Side-chain changes in a minibinder against a DUF1273 family protein

The target is a DUF1273 family protein from Actinomycetes.

Target sequence: MRIAITGHRDLDETTTARVDAAIRELLRDHGTRDIVGVSCLADGADQIFARAVLELGGRLEVIVPATGYAAALGARARRGFEELKARAAVVLPLRHPRPGPGPYREAGLAMLARVDRLIAVWDGAPARGRGGTAEVVEYARRQKMDVQVIWPAGATRTGAPAT

Starting binder sequence: MDPIERELERILEILGRILAEILKELERRGNEDPELDAIIKAIVKLYIAVAIIQKAHRREQRRRQ

Modelled complex:
Amino acid sequence: MRIAITGHRDLDETTTARVDAAIRELLRDHGTRDIVGVSCLADGADQIFARAVLELGGRLEVIVPATGYAAALGARARRGFEELKARAAVVLPLRHPRPGPGPYREAGLAMLARVDRLIAVWDGAPARGRGGTAEVVEYARRQKMDVQVIWPAGATRTGAPAT
Amino acid sequence: MDPIERELERILEILGRILAEILKELERRGNEDPELDAIIKAIVKLYIAVAIIQKAHRREQRRRQ
Repeated sequence: MRIAITGHRDLDETTTARVDAAIRELLRDHGTRDIVGVSCLADGADQIFARAVLELGGRLEVIVPATGYAAALGARARRGFEELKARAAVVLPLRHPRPGPGPYREAGLAMLARVDRLIAVWDGAPARGRGGTAEVVEYARRQKMDVQVIWPAGATRTGAPAT
Repeated sequence: MDPIERELERILEILGRILAEILKELERRGNEDPELDAIIKAIVKLYIAVAIIQKAHRREQRRRQ
């Protein structure tokens, strides 16, 4: 089973824990043998997914959208990126010179081309531009791909007002 | 697995191994080498193209069933 991940990066700590549990449950339901996870290793959902795949005995494949991608992450996410990439079975660097919406869109399409299923950690908000979670989900659905949406009850994004 | 699917998967495995070796060599050269960069870009394009063909083949198999 080849599974891609897309999702919001700005998850709060409680949402992160709930997303982690939901991803692991979903992966166990599909059986852990022969799982291949495909990710760009962005902060948040991507790295949660990648860790879960490896810990459940699956294989990780990484698409690097641009040469400056890791440097554009926060310090914690950058460390996670380097650690997880080192454990990947395949690394596909797209070699774009700078990160940005264009390279992110290309990475998303390349990821979807190689998988049977998409996991989306997504609040359902419409796309605001290129390279985001909503755009990847929209494309996958137009291609009639199986999309598994995860947004735990009461989930919030980092920086959202408490209500 | 049908014979075409098997051969497409084998091609992806070969391209992945070649890419891994070239990435190791790029790292040994300090992560900057225009010739290796061009080769990496070409292999990545081939990998993606084969993956697209594989997915299109799977879609065609589903329609015939």

All structures and effects on binding described here are predicted by computation, and none is measured in a laboratory.

1. The first candidate changes alanine 42 to arginine and isoleucine 52 to alanine, both in the binder's second helix. Ala42 has no stable contact with the target, while Ile52 rests against the target's Ala113. The candidate ranks higher than the starting design and becomes the reference, the design on which further changes are made. Arg42 finds no lasting partner and Ala52 only grazes Ala113, so the contacts do not explain the gain, and neither change can be credited alone.

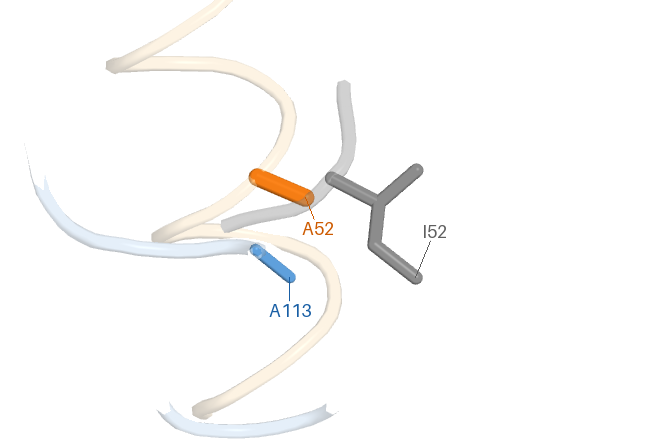
Isoleucine 52 to alanine beside the target's Ala113, with the old side chain in gray, the new one in orange and the target in blue. Only one of the repeated predictions is pictured each time, with dashes for its possible hydrogen bonds; the text follows the consensus of the predictions, so the two can differ.

2. Glutamate 9 to glutamine, in the first helix, is paired with tyrosine 47 to histidine, in the second. Glu9 forms a salt bridge with the target's Arg59, and Tyr47 lies against the target's Val90, Leu92 and Arg114, hydrogen bonding to that arginine. The pair is predicted to weaken binding greatly, and the reference stands. No reliable bound arrangement emerges. The lost charge could be responsible, as could a smaller, more polar ring on a partly hydrophobic surface.

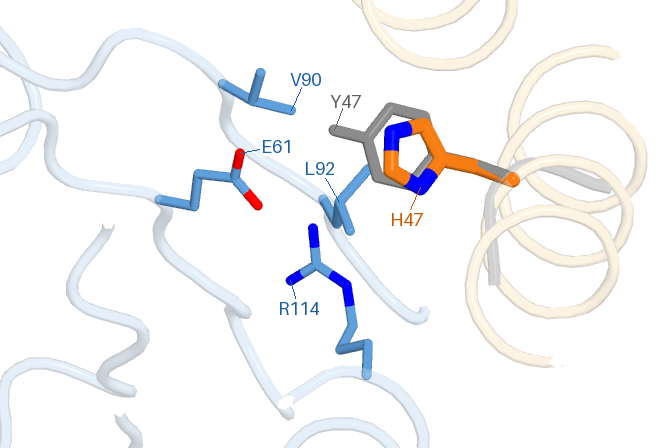
Tyrosine 47 to histidine, overlaid on the reference pose, with the target's Glu61, Val90, Leu92 and Arg114.

3. This candidate changes tyrosine 47 to glutamine and lysine 55 to tyrosine. Tyr47 covers the patch just described, and Lys55, two turns along the helix, hydrogen bonds to the target's backbone at Leu112 and Val115. The candidate ranks far lower and is dropped. Its placement on the target is uncertain, but glutamine probably cannot replace an aromatic face, and tyrosine may suit backbone carbonyls less well than a flexible, positive side chain does.

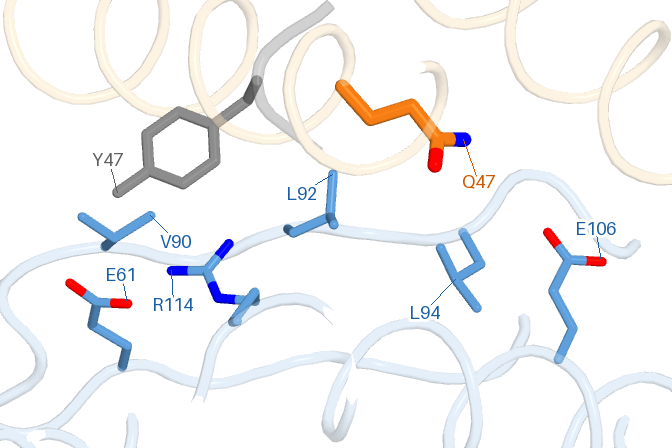
Tyrosine 47 to glutamine among target residues including Val90, Leu92 and Arg114.

4. Leucine 26 to valine is combined with alanine 51 to proline. Leu26, in the first helix, brushes the target's Arg95, and Ala51, in the second, sits against the target's Arg114. Predicted binding weakens sharply, so neither change is kept. The model gives no dependable complex. Proline is a plausible cause, since it lacks the amide hydrogen needed within a helix, although valine may also contribute.

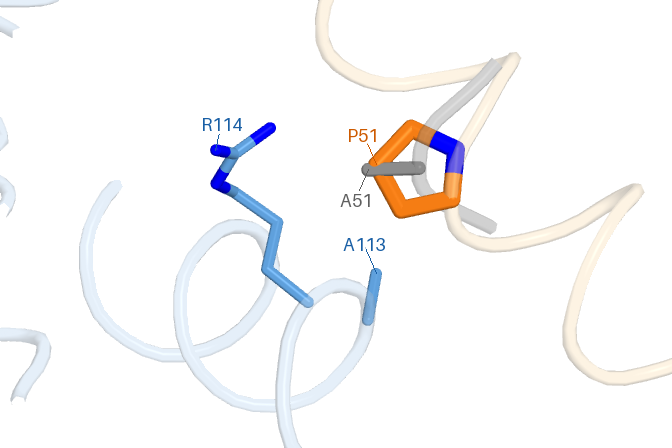
Alanine 51 to proline next to the target's Ala113 and Arg114.

5. Here the changes are glutamate 9 to tyrosine and arginine 58 to glutamine. Both original residues form salt bridges, Glu9 with the target's Arg59 and Arg58 with the target's Asp116, though Arg58 also lies near the like charge of the target's Arg2. The candidate ranks far below the reference and is set aside. It cannot be placed with confidence, which suggests that one or both bridges are worth more than any relief from repulsion.

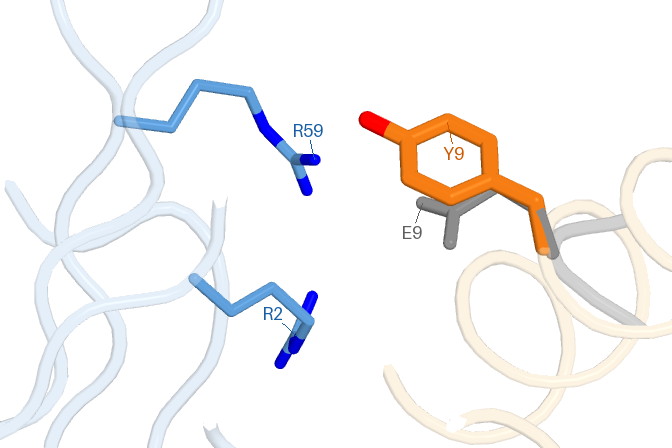
Glutamate 9 to tyrosine, overlaid on the reference pose, with the target's Arg2 and Arg59.

6. The next candidate changes isoleucine 14 to glutamate and isoleucine 40 to tyrosine. Ile14 has no regular target partner, while Ile40, in the second helix, leans on the target's Arg95. Together the changes are predicted to strengthen binding, and both enter the reference. Tyr40 lies against the target's Pro93 and Arg95 and hydrogen bonds to the Pro93 backbone. The binder's Leu26, Asn31 and Lys41 gain contacts with Arg95, while its Val44 and Tyr47 lose packing on the target's Pro93 and Val90, respectively. Glu14 stays out of the interface, so tyrosine's broad ring and hydroxyl are the likelier explanation, though that change is not tested alone.

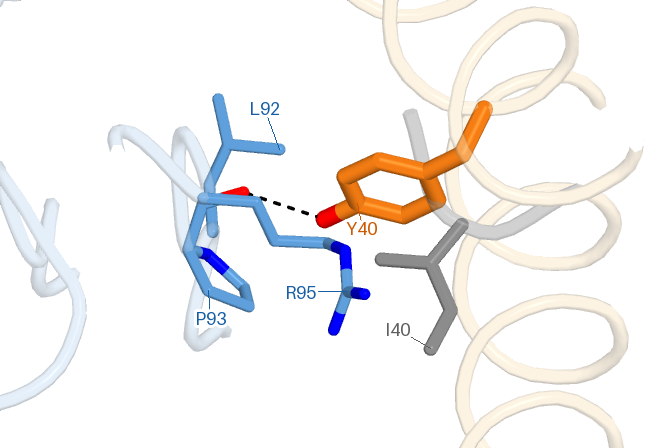
Isoleucine 40 to tyrosine with the target's Leu92, Pro93 and Arg95.

7. Leucine 19 to alanine shortens a first-helix side chain that only lightly touches the target's Leu92. The candidate ranks lower, and leucine stays. Ala19 has no stable target contact, and two distant hydrogen bonds disappear, from the binder's Gln54 to the target's Arg114 and from the binder's Arg59 to the target's Gln143 backbone. Leu19 may therefore help position the helices.

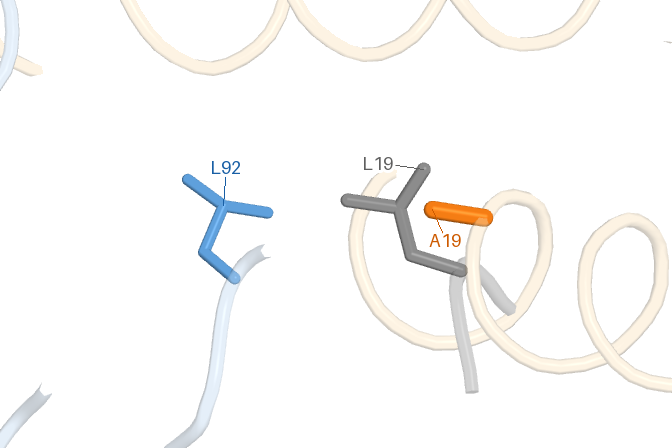
Leucine 19 to alanine near the target's Leu92.

8. The second helix receives two changes, valine 44 to methionine and arginine 59 to threonine. Val44 skims the target's Leu92, Pro93 and Leu94, while the binder's Arg59 bonds to the target's Gln143 backbone and rests on its Lys144. The combination is predicted to weaken binding and is not adopted. Met44 packs against Leu92, but Thr59 has no steady partner, and the binder shifts, losing the hydrogen bonds from its Asn31 and Lys41 to the target's Arg95. Added bulk or the lost arginine anchor could cause the shift.

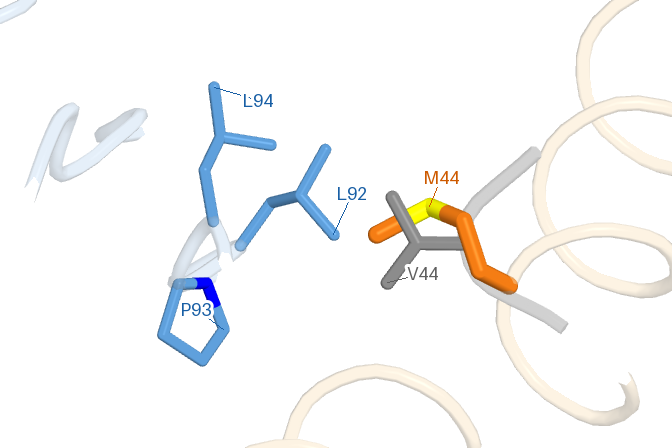
Valine 44 to methionine facing the target's Leu92, Pro93 and Leu94.

9. Aspartate 37 to serine comes with arginine 58 to leucine. Far apart on the second helix, Asp37 pairs with the target's Arg95 and Arg58 with the target's Asp116. This candidate ranks much lower, leaving the reference in place. No trustworthy pose results. Neither replacement can form a salt bridge, and this second setback involving Arg58 suggests that its charge matters, without isolating it.

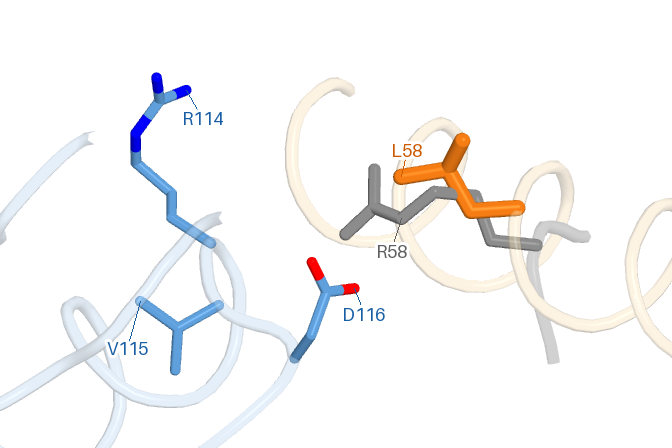
Arginine 58 to leucine with the target's Arg114, Val115 and Asp116.

10. Leucine 26 to lysine alters a side chain that now packs against the target's Arg95. A large weakening of binding is predicted, and the change is discarded. The binder has no well-defined position on the target. A likely reason is that lysine puts a positive charge beside the arginine, where leucine offers a neutral surface.

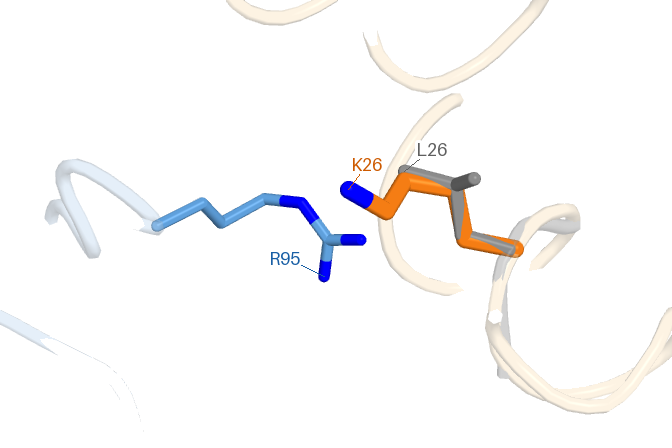
Leucine 26 to lysine, overlaid on the reference pose, with the target's Arg95.

11. Glutamate 21 to arginine reverses the charge at a first-helix position with no persistent target contact. The candidate ranks higher and becomes the reference. Arg21 makes no such contact either, so the interface offers no direct explanation. An effect on the binder's own charge balance or helix stability is possible.

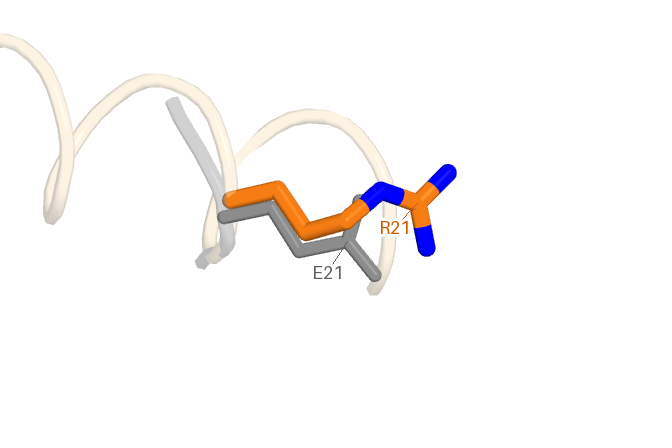
Glutamate 21 to arginine, with no target residue near enough to draw.

12. Glycine 16 to leucine adds a side chain in the first helix, where Gly16 has no stable contact with the target. The change is predicted to strengthen binding and is carried forward. Leu16 reaches the target's Val90, a suitable hydrophobic partner. Leucine also favors a helix more than glycine does, so both packing and a steadier backbone may contribute.

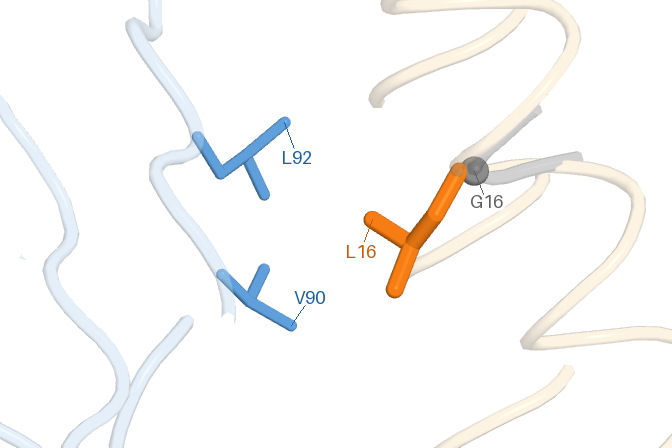
Glycine 16 to leucine beside the target's Val90 and Leu92.

13. This candidate changes isoleucine 43 to valine and glutamine 61 to methionine. Both residues belong to the second helix, and neither consistently touches the target. It ranks far lower, and the reference is retained. No reliable complex is predicted. Since neither change removes a direct contact, the cause may lie within the binder.

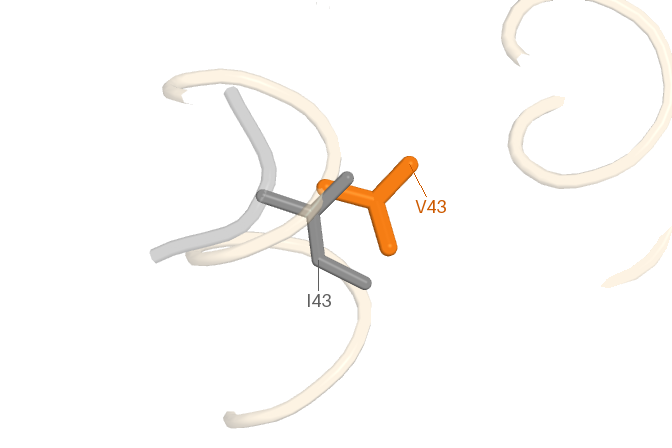
Isoleucine 43 to valine, with no target residue close enough to show.

14. Leucine 26 to phenylalanine puts an aromatic ring where leucine meets the target's Arg95. Predicted binding is essentially unchanged, and the reference keeps leucine. Phe26 still lies against Arg95, although the binder's Asn31 loses its hydrogen bond to that residue. Read alongside the lysine result, this suggests that the position accepts extra nonpolar bulk more readily than positive charge.

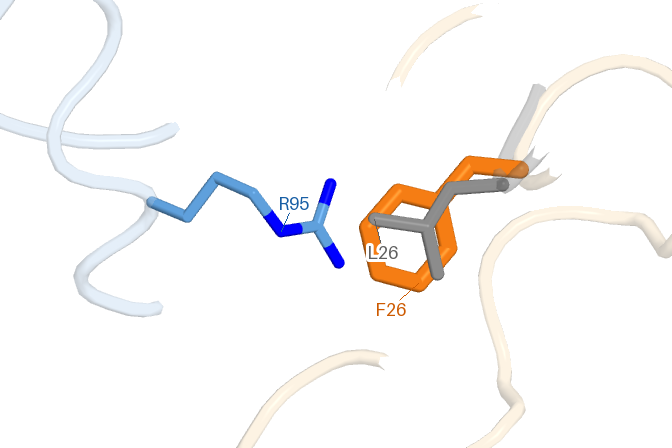
Leucine 26 to phenylalanine beside the target's Arg95.

15. Isoleucine 43 to valine is now made alone, removing one carbon from a residue with no steady target partner. The candidate ranks far below the reference and is rejected. Again the bound arrangement is uncertain, and this change is enough to account for candidate 13. Target contacts do not explain it, but Ile43 may fill a space between the binder's helices that valine cannot.

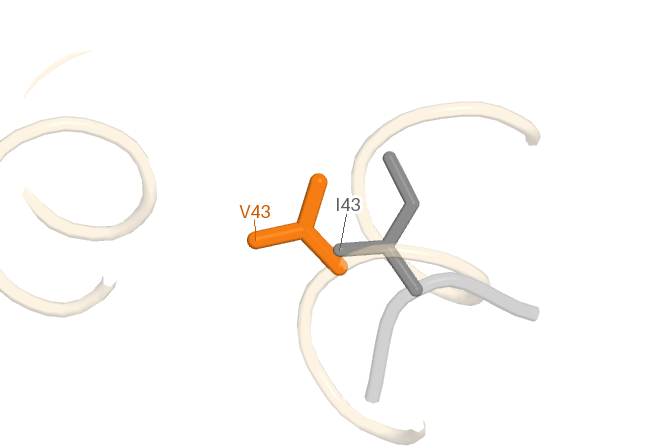
Isoleucine 43 to valine, with no target residue within drawing range.

16. Glutamine 61 to methionine is also made alone, near the binder's C terminus, where Gln61 has no lasting target contact. The ranking is about level, and the reference stays as it is. Met61 gains no partner, which supports assigning the loss in candidate 13 to the valine.

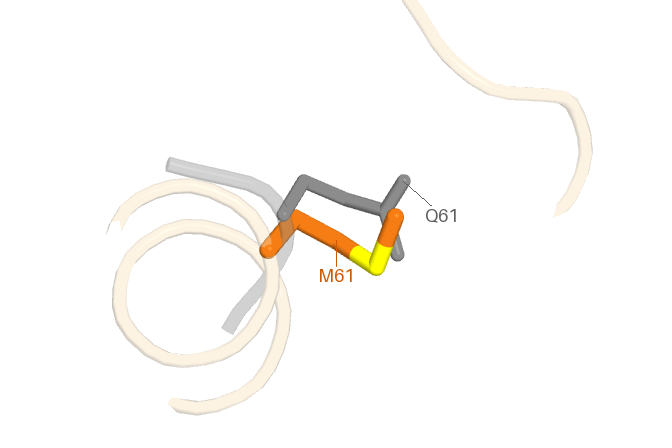
Glutamine 61 to methionine, with no target residue near enough to appear.

17. Alanine 52 to threonine enlarges a side chain that just reaches the target's Ala113. It makes little difference to predicted binding, so alanine remains. Thr52 touches Ala113 just as lightly, while the binder's Tyr40 loses its packing on the target's Pro93. Position 52 appears to contribute little direct contact with either small residue.

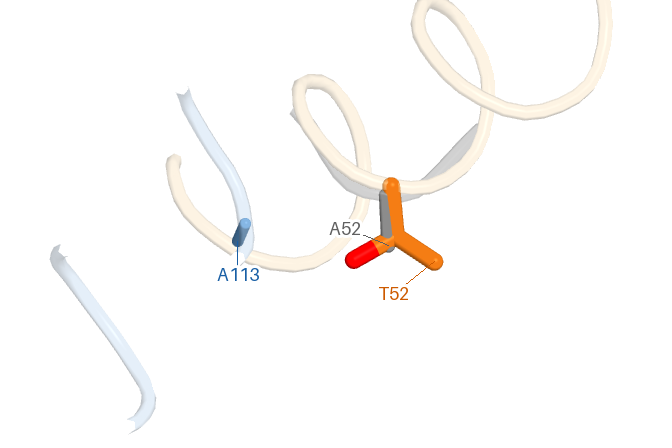
Alanine 52 to threonine near the target's Ala113.

18. Isoleucine 11 to alanine trims a first-helix residue that has no regular contact with the target. The change is predicted to weaken binding severely and is not kept. The binder cannot be confidently placed. As with Ile43, no lost target contact explains the result, and poorer packing within the binder is a reasonable inference.

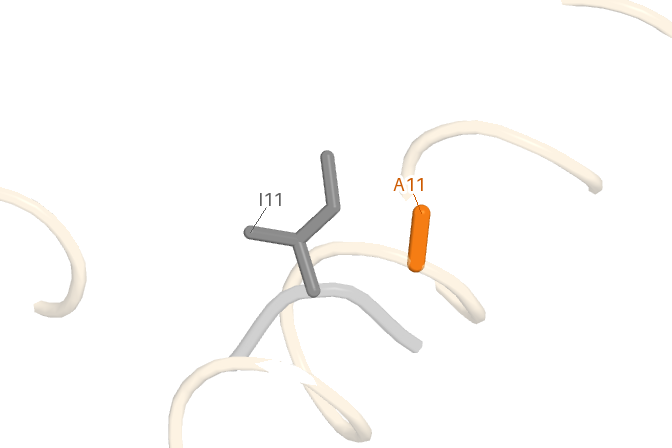
Isoleucine 11 to alanine, overlaid on the reference pose, with no target residue close enough to draw.

19. Lysine 55 to glutamate reverses the charge of a residue that bonds to the target's backbone at Leu112 and Val115 and rests against its Met145. The candidate ranks far lower, and lysine is retained. Glu55 instead packs against the target's Ala113, and the binder's Arg58 comes close to the like charge of the target's Arg114. A carboxylate cannot donate hydrogen bonds to backbone carbonyls, which probably explains much of the loss.

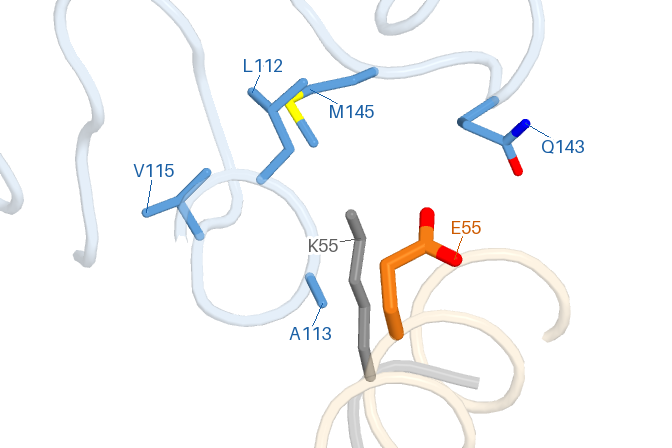
Lysine 55 to glutamate with the target's Leu112, Ala113, Val115, Gln143 and Met145.

The best design is candidate 12, which ranks far higher than the start and has a confidently predicted interface. It carries isoleucine 14 to glutamate, glycine 16 to leucine, glutamate 21 to arginine, isoleucine 40 to tyrosine, alanine 42 to arginine and isoleucine 52 to alanine.

Final binder sequence: MDPIERELERILEELLRILARILKELERRGNEDPELDAIYKRIVKLYIAVAAIQKAHRREQRRRQ

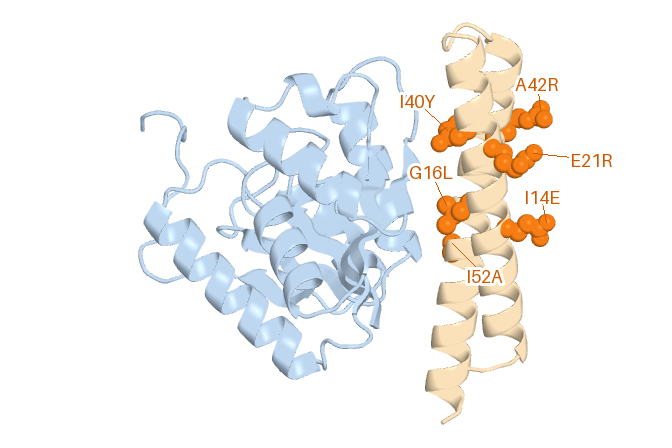
The whole final complex, with the target in pale blue, the binder in pale orange and the side chains that differ from the start as orange spheres.

Around the target's Pro93 and Arg95, the predictions favor a binder with tyrosine at 40, leucine or phenylalanine at 26, an acid at 37, and hydrogen bonds from Asn31 and Lys41. Over the target's Val90 and Leu92 they favor hydrophobic cover from Leu16 and Tyr47, with the tyrosine also bonding to the target's Arg114. Further along, they favor positive side chains: Lys55 for the target's backbone at Leu112 and Val115, Arg58 for its Asp116, and Arg59 for its Gln143 backbone. The evidence for binder positions 37, 40, 47, 58 and 59 comes only from paired changes and is less certain.

The predictions disfavor lysine at 26, glutamate at 55 and probably proline within the second helix. They also favor keeping the binder's Ile11, Leu19 and Ile43 at full size, even though these side chains touch the target little or not at all.